Mutations in a minibinder against an invasion associated locus B protein

The target is an invasion associated locus B family protein from Hyphomicrobiales.

Target sequence: MTSIKSSWGFRRLALSLSVCAAFLPAQTSAAGGPPESPDAAKKTAALPGGAQAVSETFEDWLVACSVAQGKKRCVINQQQTDAKTQQRLIAVELQPRNGGADGLLVLPFGLELDKGATLKAGDAQIGQTLRFKTCVPQGCVVPVSFEQKTLETLYKAAAVVVTAHAENGQTLSFQISLKGFGPALSRASALGE

Starting minibinder: LDEDEMYLLFNIMLLQMDQQMRQQYRRQGGGGEEEDRRFDRMIMQLKQRMRQEMMDEWRRQQQ

Folding the sequences together gives this model.
Amino acid sequence: MTSIKSSWGFRRLALSLSVCAAFLPAQTSAAGGPPESPDAAKKTAALPGGAQAVSETFEDWLVACSVAQGKKRCVINQQQTDAKTQQRLIAVELQPRNGGADGLLVLPFGLELDKGATLKAGDAQIGQTLRFKTCVPQGCVVPVSFEQKTLETLYKAAAVVVTAHAENGQTLSFQISLKGFGPALSRASALGE
Amino acid sequence: LDEDEMYLLFNIMLLQMDQQMRQQYRRQGGGGEEEDRRFDRMIMQLKQRMRQEMMDEWRRQQQ
């Protein structure tokens, strides 16, 4: 019954007084009026309704915006998970930048990093072979940068295929769906203005 | 990684947590529309707090 060990740490950080009313978490979220204090509001980047974070789904892409240190930041992201193992196969996160987009791919461990990763939309290779930058607990990171011309190609494609090499020499491919990509990126750009 | 790349990476790390929490919420049968909206707000607020804490910790380690 008390197997929720991960929530124990949040209780210490968030609400020291809620311990006395241990089952109030569902009740405390009944307040429809969020804590908005106009007295201390210096400068917040405006999201819809004055929210501190927004999340919107466009088919296979998620748009996420937040306010950090008085700045709005908006990204779009997608991850693919193996249905059998529940392990993440690939994640991608992009932010709009100067008519293009910059971001990260996260690929699984066990790849030959020196051979990099290649992106294709249909038969067209997108840019040059990308290099792995580092590996973190979530996987191995590949920075990506898409110019406006590249985005125009991606808007017309159904998917991007990411190809990498396993340590055993096998070629591996990971697919990123582009369903909703154009609308998601456009929305993130508009919200970030 | 620079600050912009770290922001992107932390968002990616939080995607897995978000997915797991939503799956668990749905397995419990979920709720009505109002409870679903409260759950969504709670998740978004949690992710924002965790992201800010991870960014702040990373910045401290840079000095």
């Amino acid at each position: 019954m008390t197997s929720i060990k991960s929530s124990w740490g949040f209780r210490r950080l968030a609400l020291s007084l809620s311990v006395c009313a241990a089952f109030l978490p569902a009740q405390t979220s009944a307040a429809g009026g969020p804590p908005e204090s106009p007295d201390a509001a210096k400068k917040t980047a405006a999201l819809p309704g004055g929210a501190q974070a927004v999340s919107e789904t466009f088919e296979d892409w998620l748009v996420a915006c937040s306010v950090a240190q008085g700045k709005k930041r908006c990204v779009i992201n997608q991850q693919q998970t193996d249905a059998k193992t529940q392990q993440r196969l690939i994640a991608v996160e992009l932010q709009p930048r100067n008519g293009g987009a910059d971001g990260l791919l996260v690929l699984p461990f066990g790849l030959e990093l020196d051979k990099g990763a290649t992106l294709k939309a249909g038969d067209a290779q997108i840019g040059q072979t990308l290099r792995f930058k580092t590996c973190v607990p979530q996987g191995c990171v590949v920075p990506v940068s898409f110019e406006q011309k590249t985005l125009e190609t991606l808007y017309k494609a159904a998917a991007v295929v990411v190809t990498a090499h396993a340590e055993n020499g096998q070629t591996l491919s990971f697919q990123i769906s582009l369903k909703g990509f154009g609308p998601a990126l456009s929305r993130a750009s508009a919200l970030g203005e | 990684l620079d600050e912009d790349e770290m922001y992107l990476l932390f968002n990616i790390m939080l995607l897995q947590m978000d997915q797991q929490m939503r799956q668990q919420y749905r397995r419990q049968g979920g709720g009505g529309e109002e409870e679903d909206r409260r759950f969504d707000r709670m998740i978004m607020q949690l992710k924002q707090r965790m992201r800010q804490e991870m960014m702040d910790e990373w910045r401290r380690q840079q000095q």

Every structure and binding effect described here is predicted by computation, not measured.

Step 1. The mutation Y7→H replaces a tyrosine in the binder's first helix that hydrogen-bonds to target S66 and rests against R73. The variant is predicted to be a worse binder than its parent, the starting design, and is dropped. Histidine keeps the R73 contact but loses the hydrogen bond, probably because it is too short to reach S66.

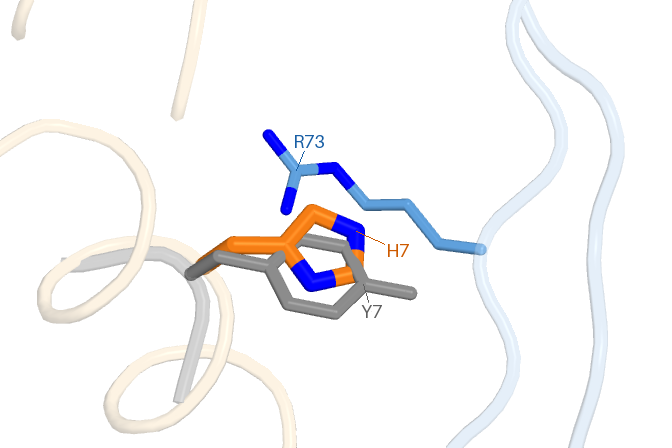
Y7→H beside target R73, with the old side chain in gray, the new one in orange and the target in blue. Throughout, dashed lines are the polar contacts of just the one model drawn; only those that persist from model to model count as bonds in the text.

Step 2. L8→M alters the next binder residue, which lies against target E93, G103 and L104. According to the prediction, it makes the binder better at holding the target, and the variant becomes the parent. Methionine touches the same residues, so the contacts offer little explanation, though its flexible, unbranched chain may fit more comfortably.

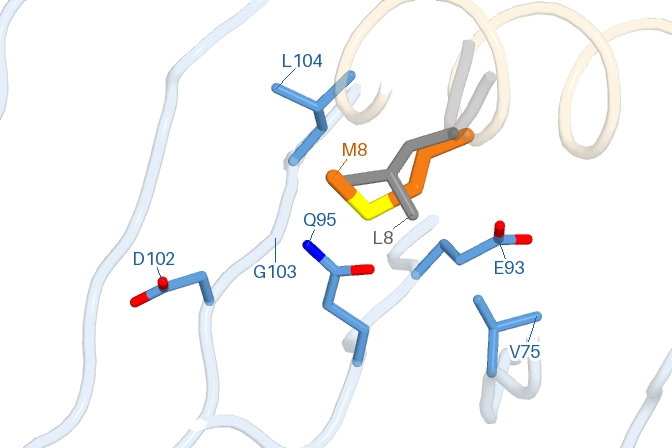
L8→M among target E93, Q95, G103 and L104.

Step 3. M44→L, in the binder's second helix, replaces a methionine that only grazes target A53 and S55. The modelled hold on the target tightens, and the mutation is kept. Leucine settles against A53 and V54, suggesting that its compact, branched shape suits this nonpolar stretch of strand.

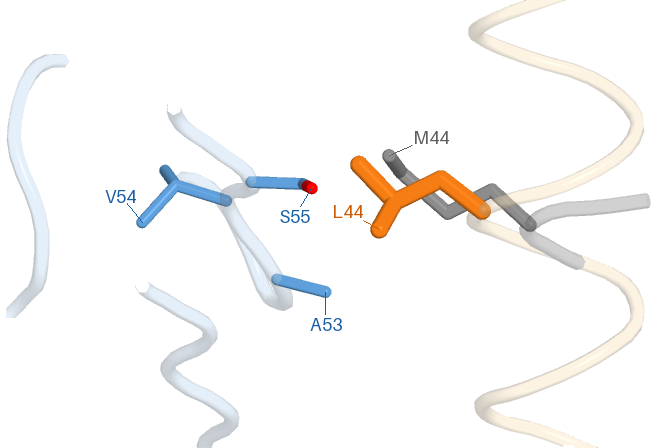
M44→L next to target A53, V54 and S55.

Step 4. M8→R substitutes a charged residue for the methionine, which in the current parent contacts target E93, Q95, G103 and L104. The computed verdict is greatly reduced binding, so M8 stays. Arginine hydrogen-bonds to Q95 and reaches D102, but forms no salt bridge with either nearby acid. The cost of partly burying its charge probably outweighs the added contacts.

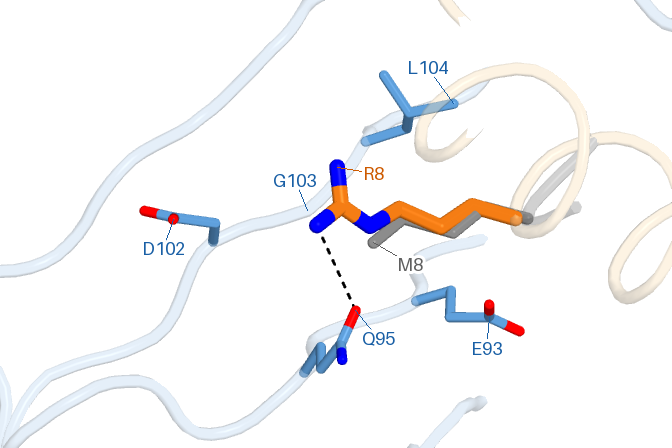
M8→R among target E93, Q95, D102, G103 and L104.

Step 5. D4→E and Q48→H enter together. Binder D4 forms salt bridges with target K71, R73 and R97, while binder Q48 touches A53 and hydrogen-bonds to the backbone of target Q52 and V67. Predicted binding is improved, and both mutations pass into the parent. In a shifted pose, E4 keeps the bridges to K71 and R73, gives up R97, leans on R73 and hydrogen-bonds to Q95. H48 retains the V67 bond and lies against target Q52 and A53. Either the longer acid or the ring could account for the gain.

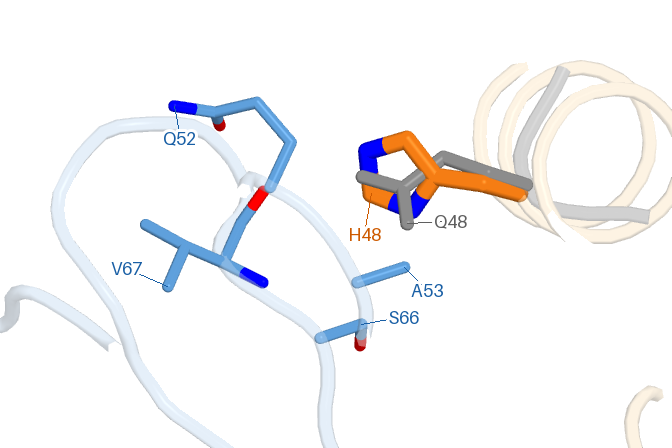
Q48→H beside target Q52, A53 and V67.

Step 6. E5→S removes a first-helix glutamate that touches target L104 and forms a salt bridge with K133. The variant is predicted to bind about as well as the parent, which is retained. Serine only brushes L104, while the pose moves and binder L9 gains a backbone hydrogen bond with target Q138. The salt bridge appears to be dispensable, or easily compensated.

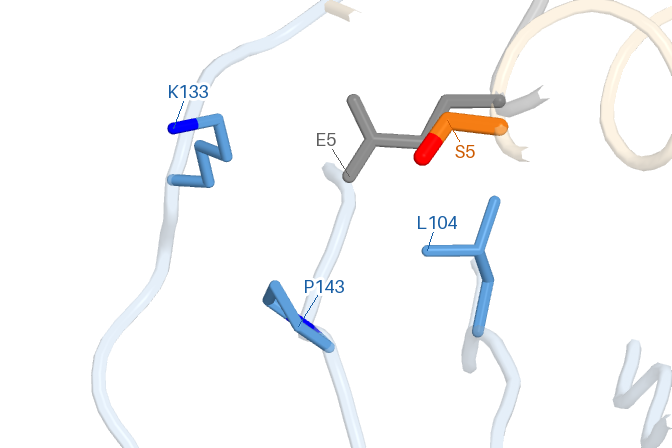
E5→S near target L104 and K133.

Step 7. I12→W enlarges a first-helix residue that nestles against target A91, E93 and V106 and makes a backbone hydrogen bond with R88. According to the prediction, the binder becomes far worse at holding the target, and I12 stays. Tryptophan contacts Q79, A91 and Q138 instead. As the pose shifts, binder L15 loses target N77, and binder Q19 and Q23 lose hydrogen bonds to T81 and Q86. The ring is probably too bulky to let the helix seat as before.

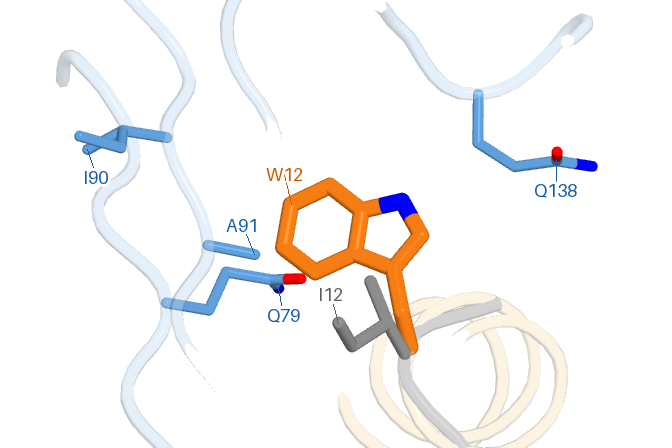
I12→W with target Q79, A91 and Q138.

Step 8. E5→R reverses the charge of the binder residue that contacts target L104 and pairs with K133. The modelled hold loosens, and the mutation is discarded. Arginine touches L104 and P143 and hydrogen-bonds to S145 and the backbone of G103 and V144. The pose changes, bringing binder Y7 onto target V75 and M8 onto L94, but breaking the L15 contact with N77 and the Q19 bond to T81. Since serine is tolerated here, this displacement or a positive charge near K133 is a likelier cause than the lost salt bridge.

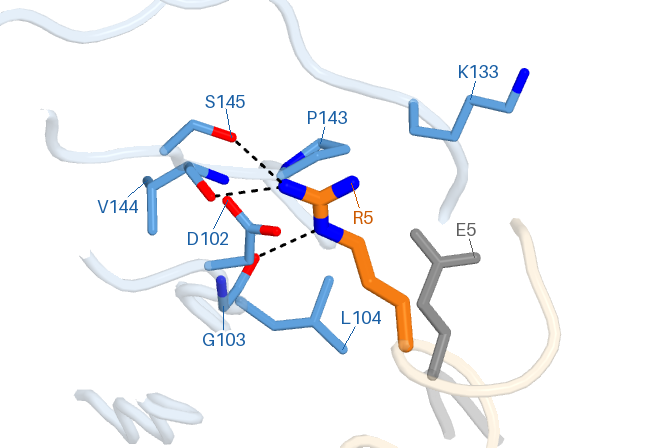
E5→R among target G103, L104, K133, P143, V144 and S145.

Step 9. I12→L exchanges the binder isoleucine on target A91, E93 and V106 for its isomer. The computed verdict is essentially unchanged binding, and the parent stands. Leucine keeps A91, E93 and the backbone bond with R88, trading V106 for V92. With a shift in pose, binder Q16 meets target R88 and binder E4 stops leaning on R73. The site seems to accept another aliphatic shape of the same size.

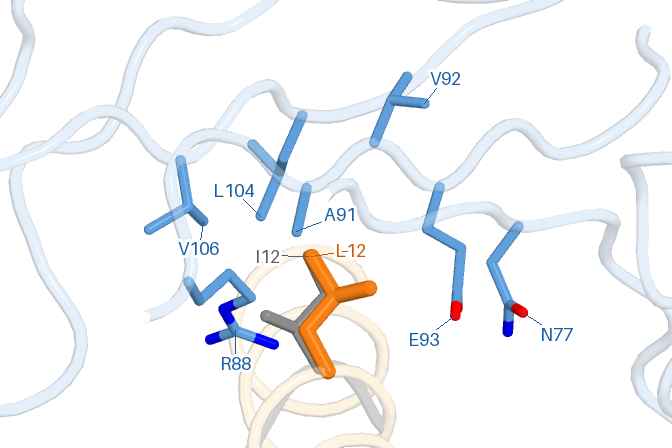
I12→L among target R88, A91, V92, E93 and V106.

Step 10. I12→M places an unbranched chain where binder I12 meets target A91, E93 and V106. Predicted binding is preserved, and the parent is again retained. Methionine keeps these contacts and the R88 bond and adds V92 and L104, while the shifted pose brings binder Q16 against R88. The extra contacts bring no clear benefit, perhaps because isoleucine already fills the space adequately.

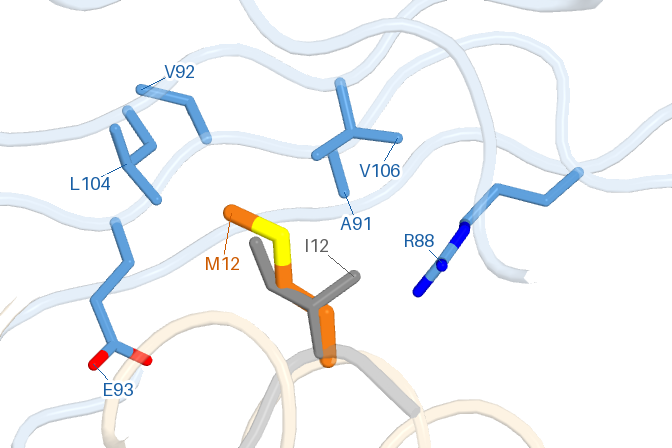
I12→M with target A91, V92, E93, L104 and V106.

Step 11. L9→I changes a first-helix leucine that covers the hydrophobic target residues L104, V136 and V141. The variant is expected to be about as good a binder as the parent and is not adopted. The pose adjusts, and isoleucine keeps L104 and V136 but loses V141, which suggests that this last contact contributes little.

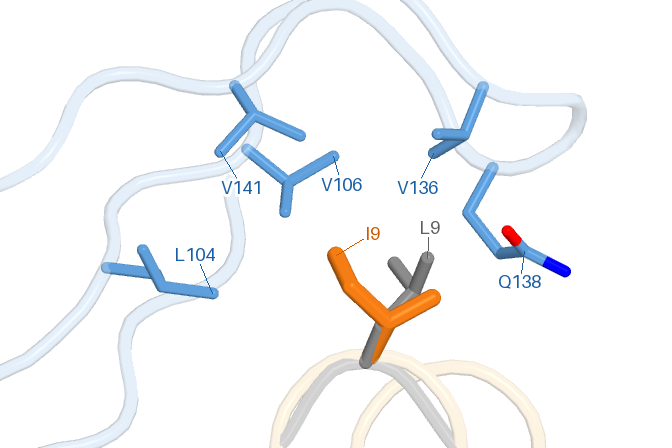
L9→I against target L104, V136 and V141.

Step 12. E5→M puts a nonpolar chain in place of the binder glutamate beside target L104 and K133. According to the prediction, the binder is no better or worse at holding the target, so E5 remains. Methionine lies against K133 without a salt bridge. In the altered pose, binder L9 gains a backbone bond with target Q138 and binder E4 no longer rests on R73. As with serine, a neutral residue appears sufficient.

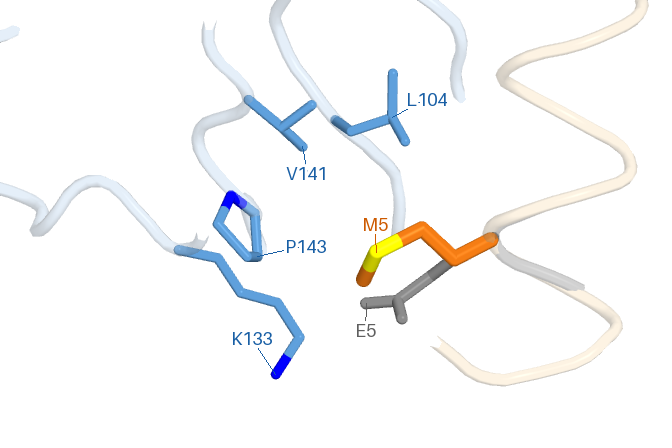
E5→M near target L104 and K133.

Step 13. E4→R reverses the binder charge that pairs with target K71 and R73, at a residue that also hydrogen-bonds to Q95. The modelled hold is neither tighter nor looser, and the parent is unchanged. The pose shifts and arginine forms a salt bridge with target D102, despite approaching the like charge of R97. With both acids and bases nearby, a new partner probably compensates for those lost.

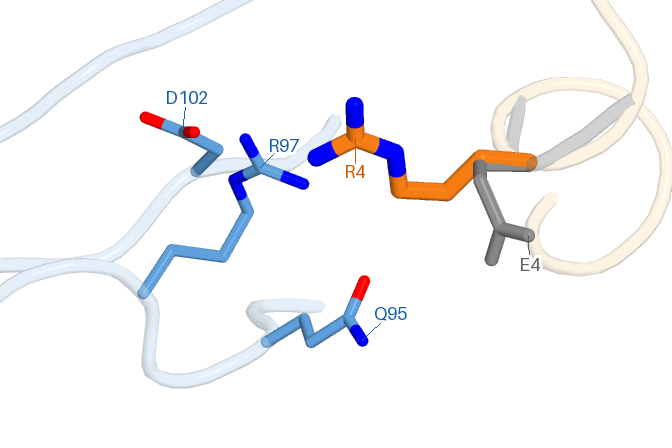
E4→R near target Q95, R97 and D102.

Step 14. E3→L and E4→G together remove adjacent binder acids, E3 paired with target R73 and E4 with both K71 and R73. The computed verdict is reduced binding, and neither mutation is kept. L3 makes no lasting target contact, and G4 offers only a backbone hydrogen bond with R73. The shifted pose separates binder R59 from the like charge of R73, evidently without making up the loss. Unreplaced salt bridges may be responsible, as may glycine's tendency to weaken helices, but the mutations' effects cannot be separated.

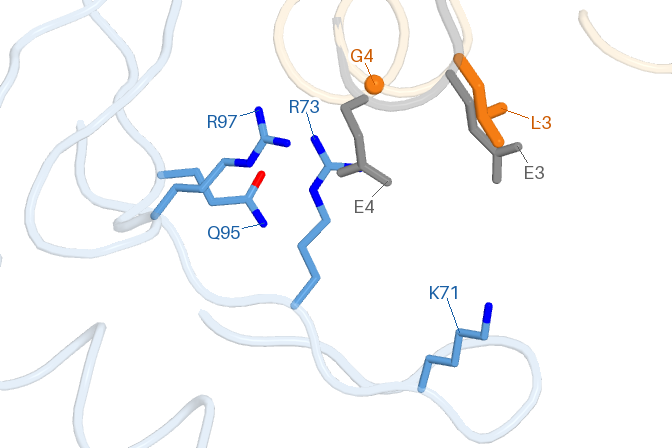
E3→L and E4→G near target K71, R73, Q95 and R97.

Step 15. L44→Q makes the second-helix residue on target A53 and V54 polar. Predicted binding is severely impaired, and L44 stays. The pose shifts and glutamine merely skims S55. Like the earlier methionine, it fails to settle on A53 and V54, and its amide is probably still less suited to that nonpolar surface.

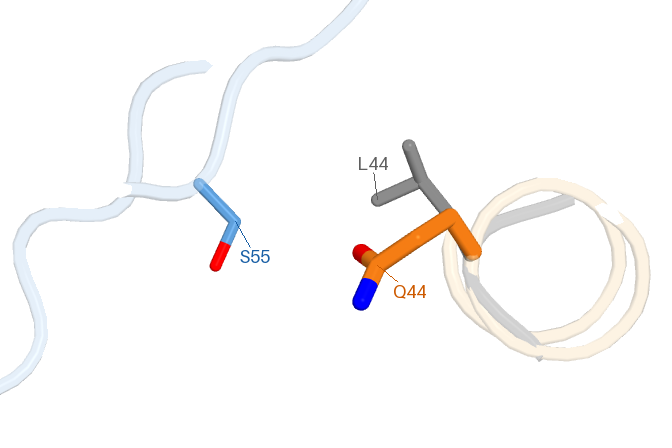
L44→Q beside target S55.

The best design is the parent established in step 5, carrying D4→E, L8→M, M44→L and Q48→H. It is predicted to bind far better than the starting design, with a confidently modelled interface.

Final sequence: LDEEEMYMLFNIMLLQMDQQMRQQYRRQGGGGEEEDRRFDRMILQLKHRMRQEMMDEWRRQQQ

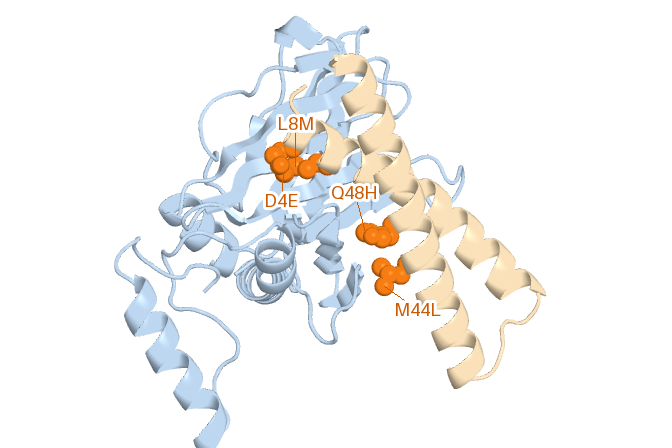
The final complex, with the target in pale blue, the binder in pale orange and the mutated side chains as orange spheres.

The predictions favor a binder that lays medium-sized nonpolar side chains across the target's strands. These are methionine at binder position 8 over target G103 and L104, isoleucine, leucine or methionine at 12 over A91 and E93, and leucine at 44 on A53 and V54. Position 9 accepts leucine or isoleucine against L104 and V136.

Among the polar contacts, the predictions prefer tyrosine to histidine at binder position 7, where it reaches target S66, and favor E4 with H48 as a pair. Position 4 tolerates either charge, apparently provided it finds a partner, and position 5 accepts glutamate, serine or methionine. The changes to avoid most are arginine at 8, tryptophan at 12 and glutamine at 44, followed by arginine at 5 and the combination of leucine at 3 with glycine at 4.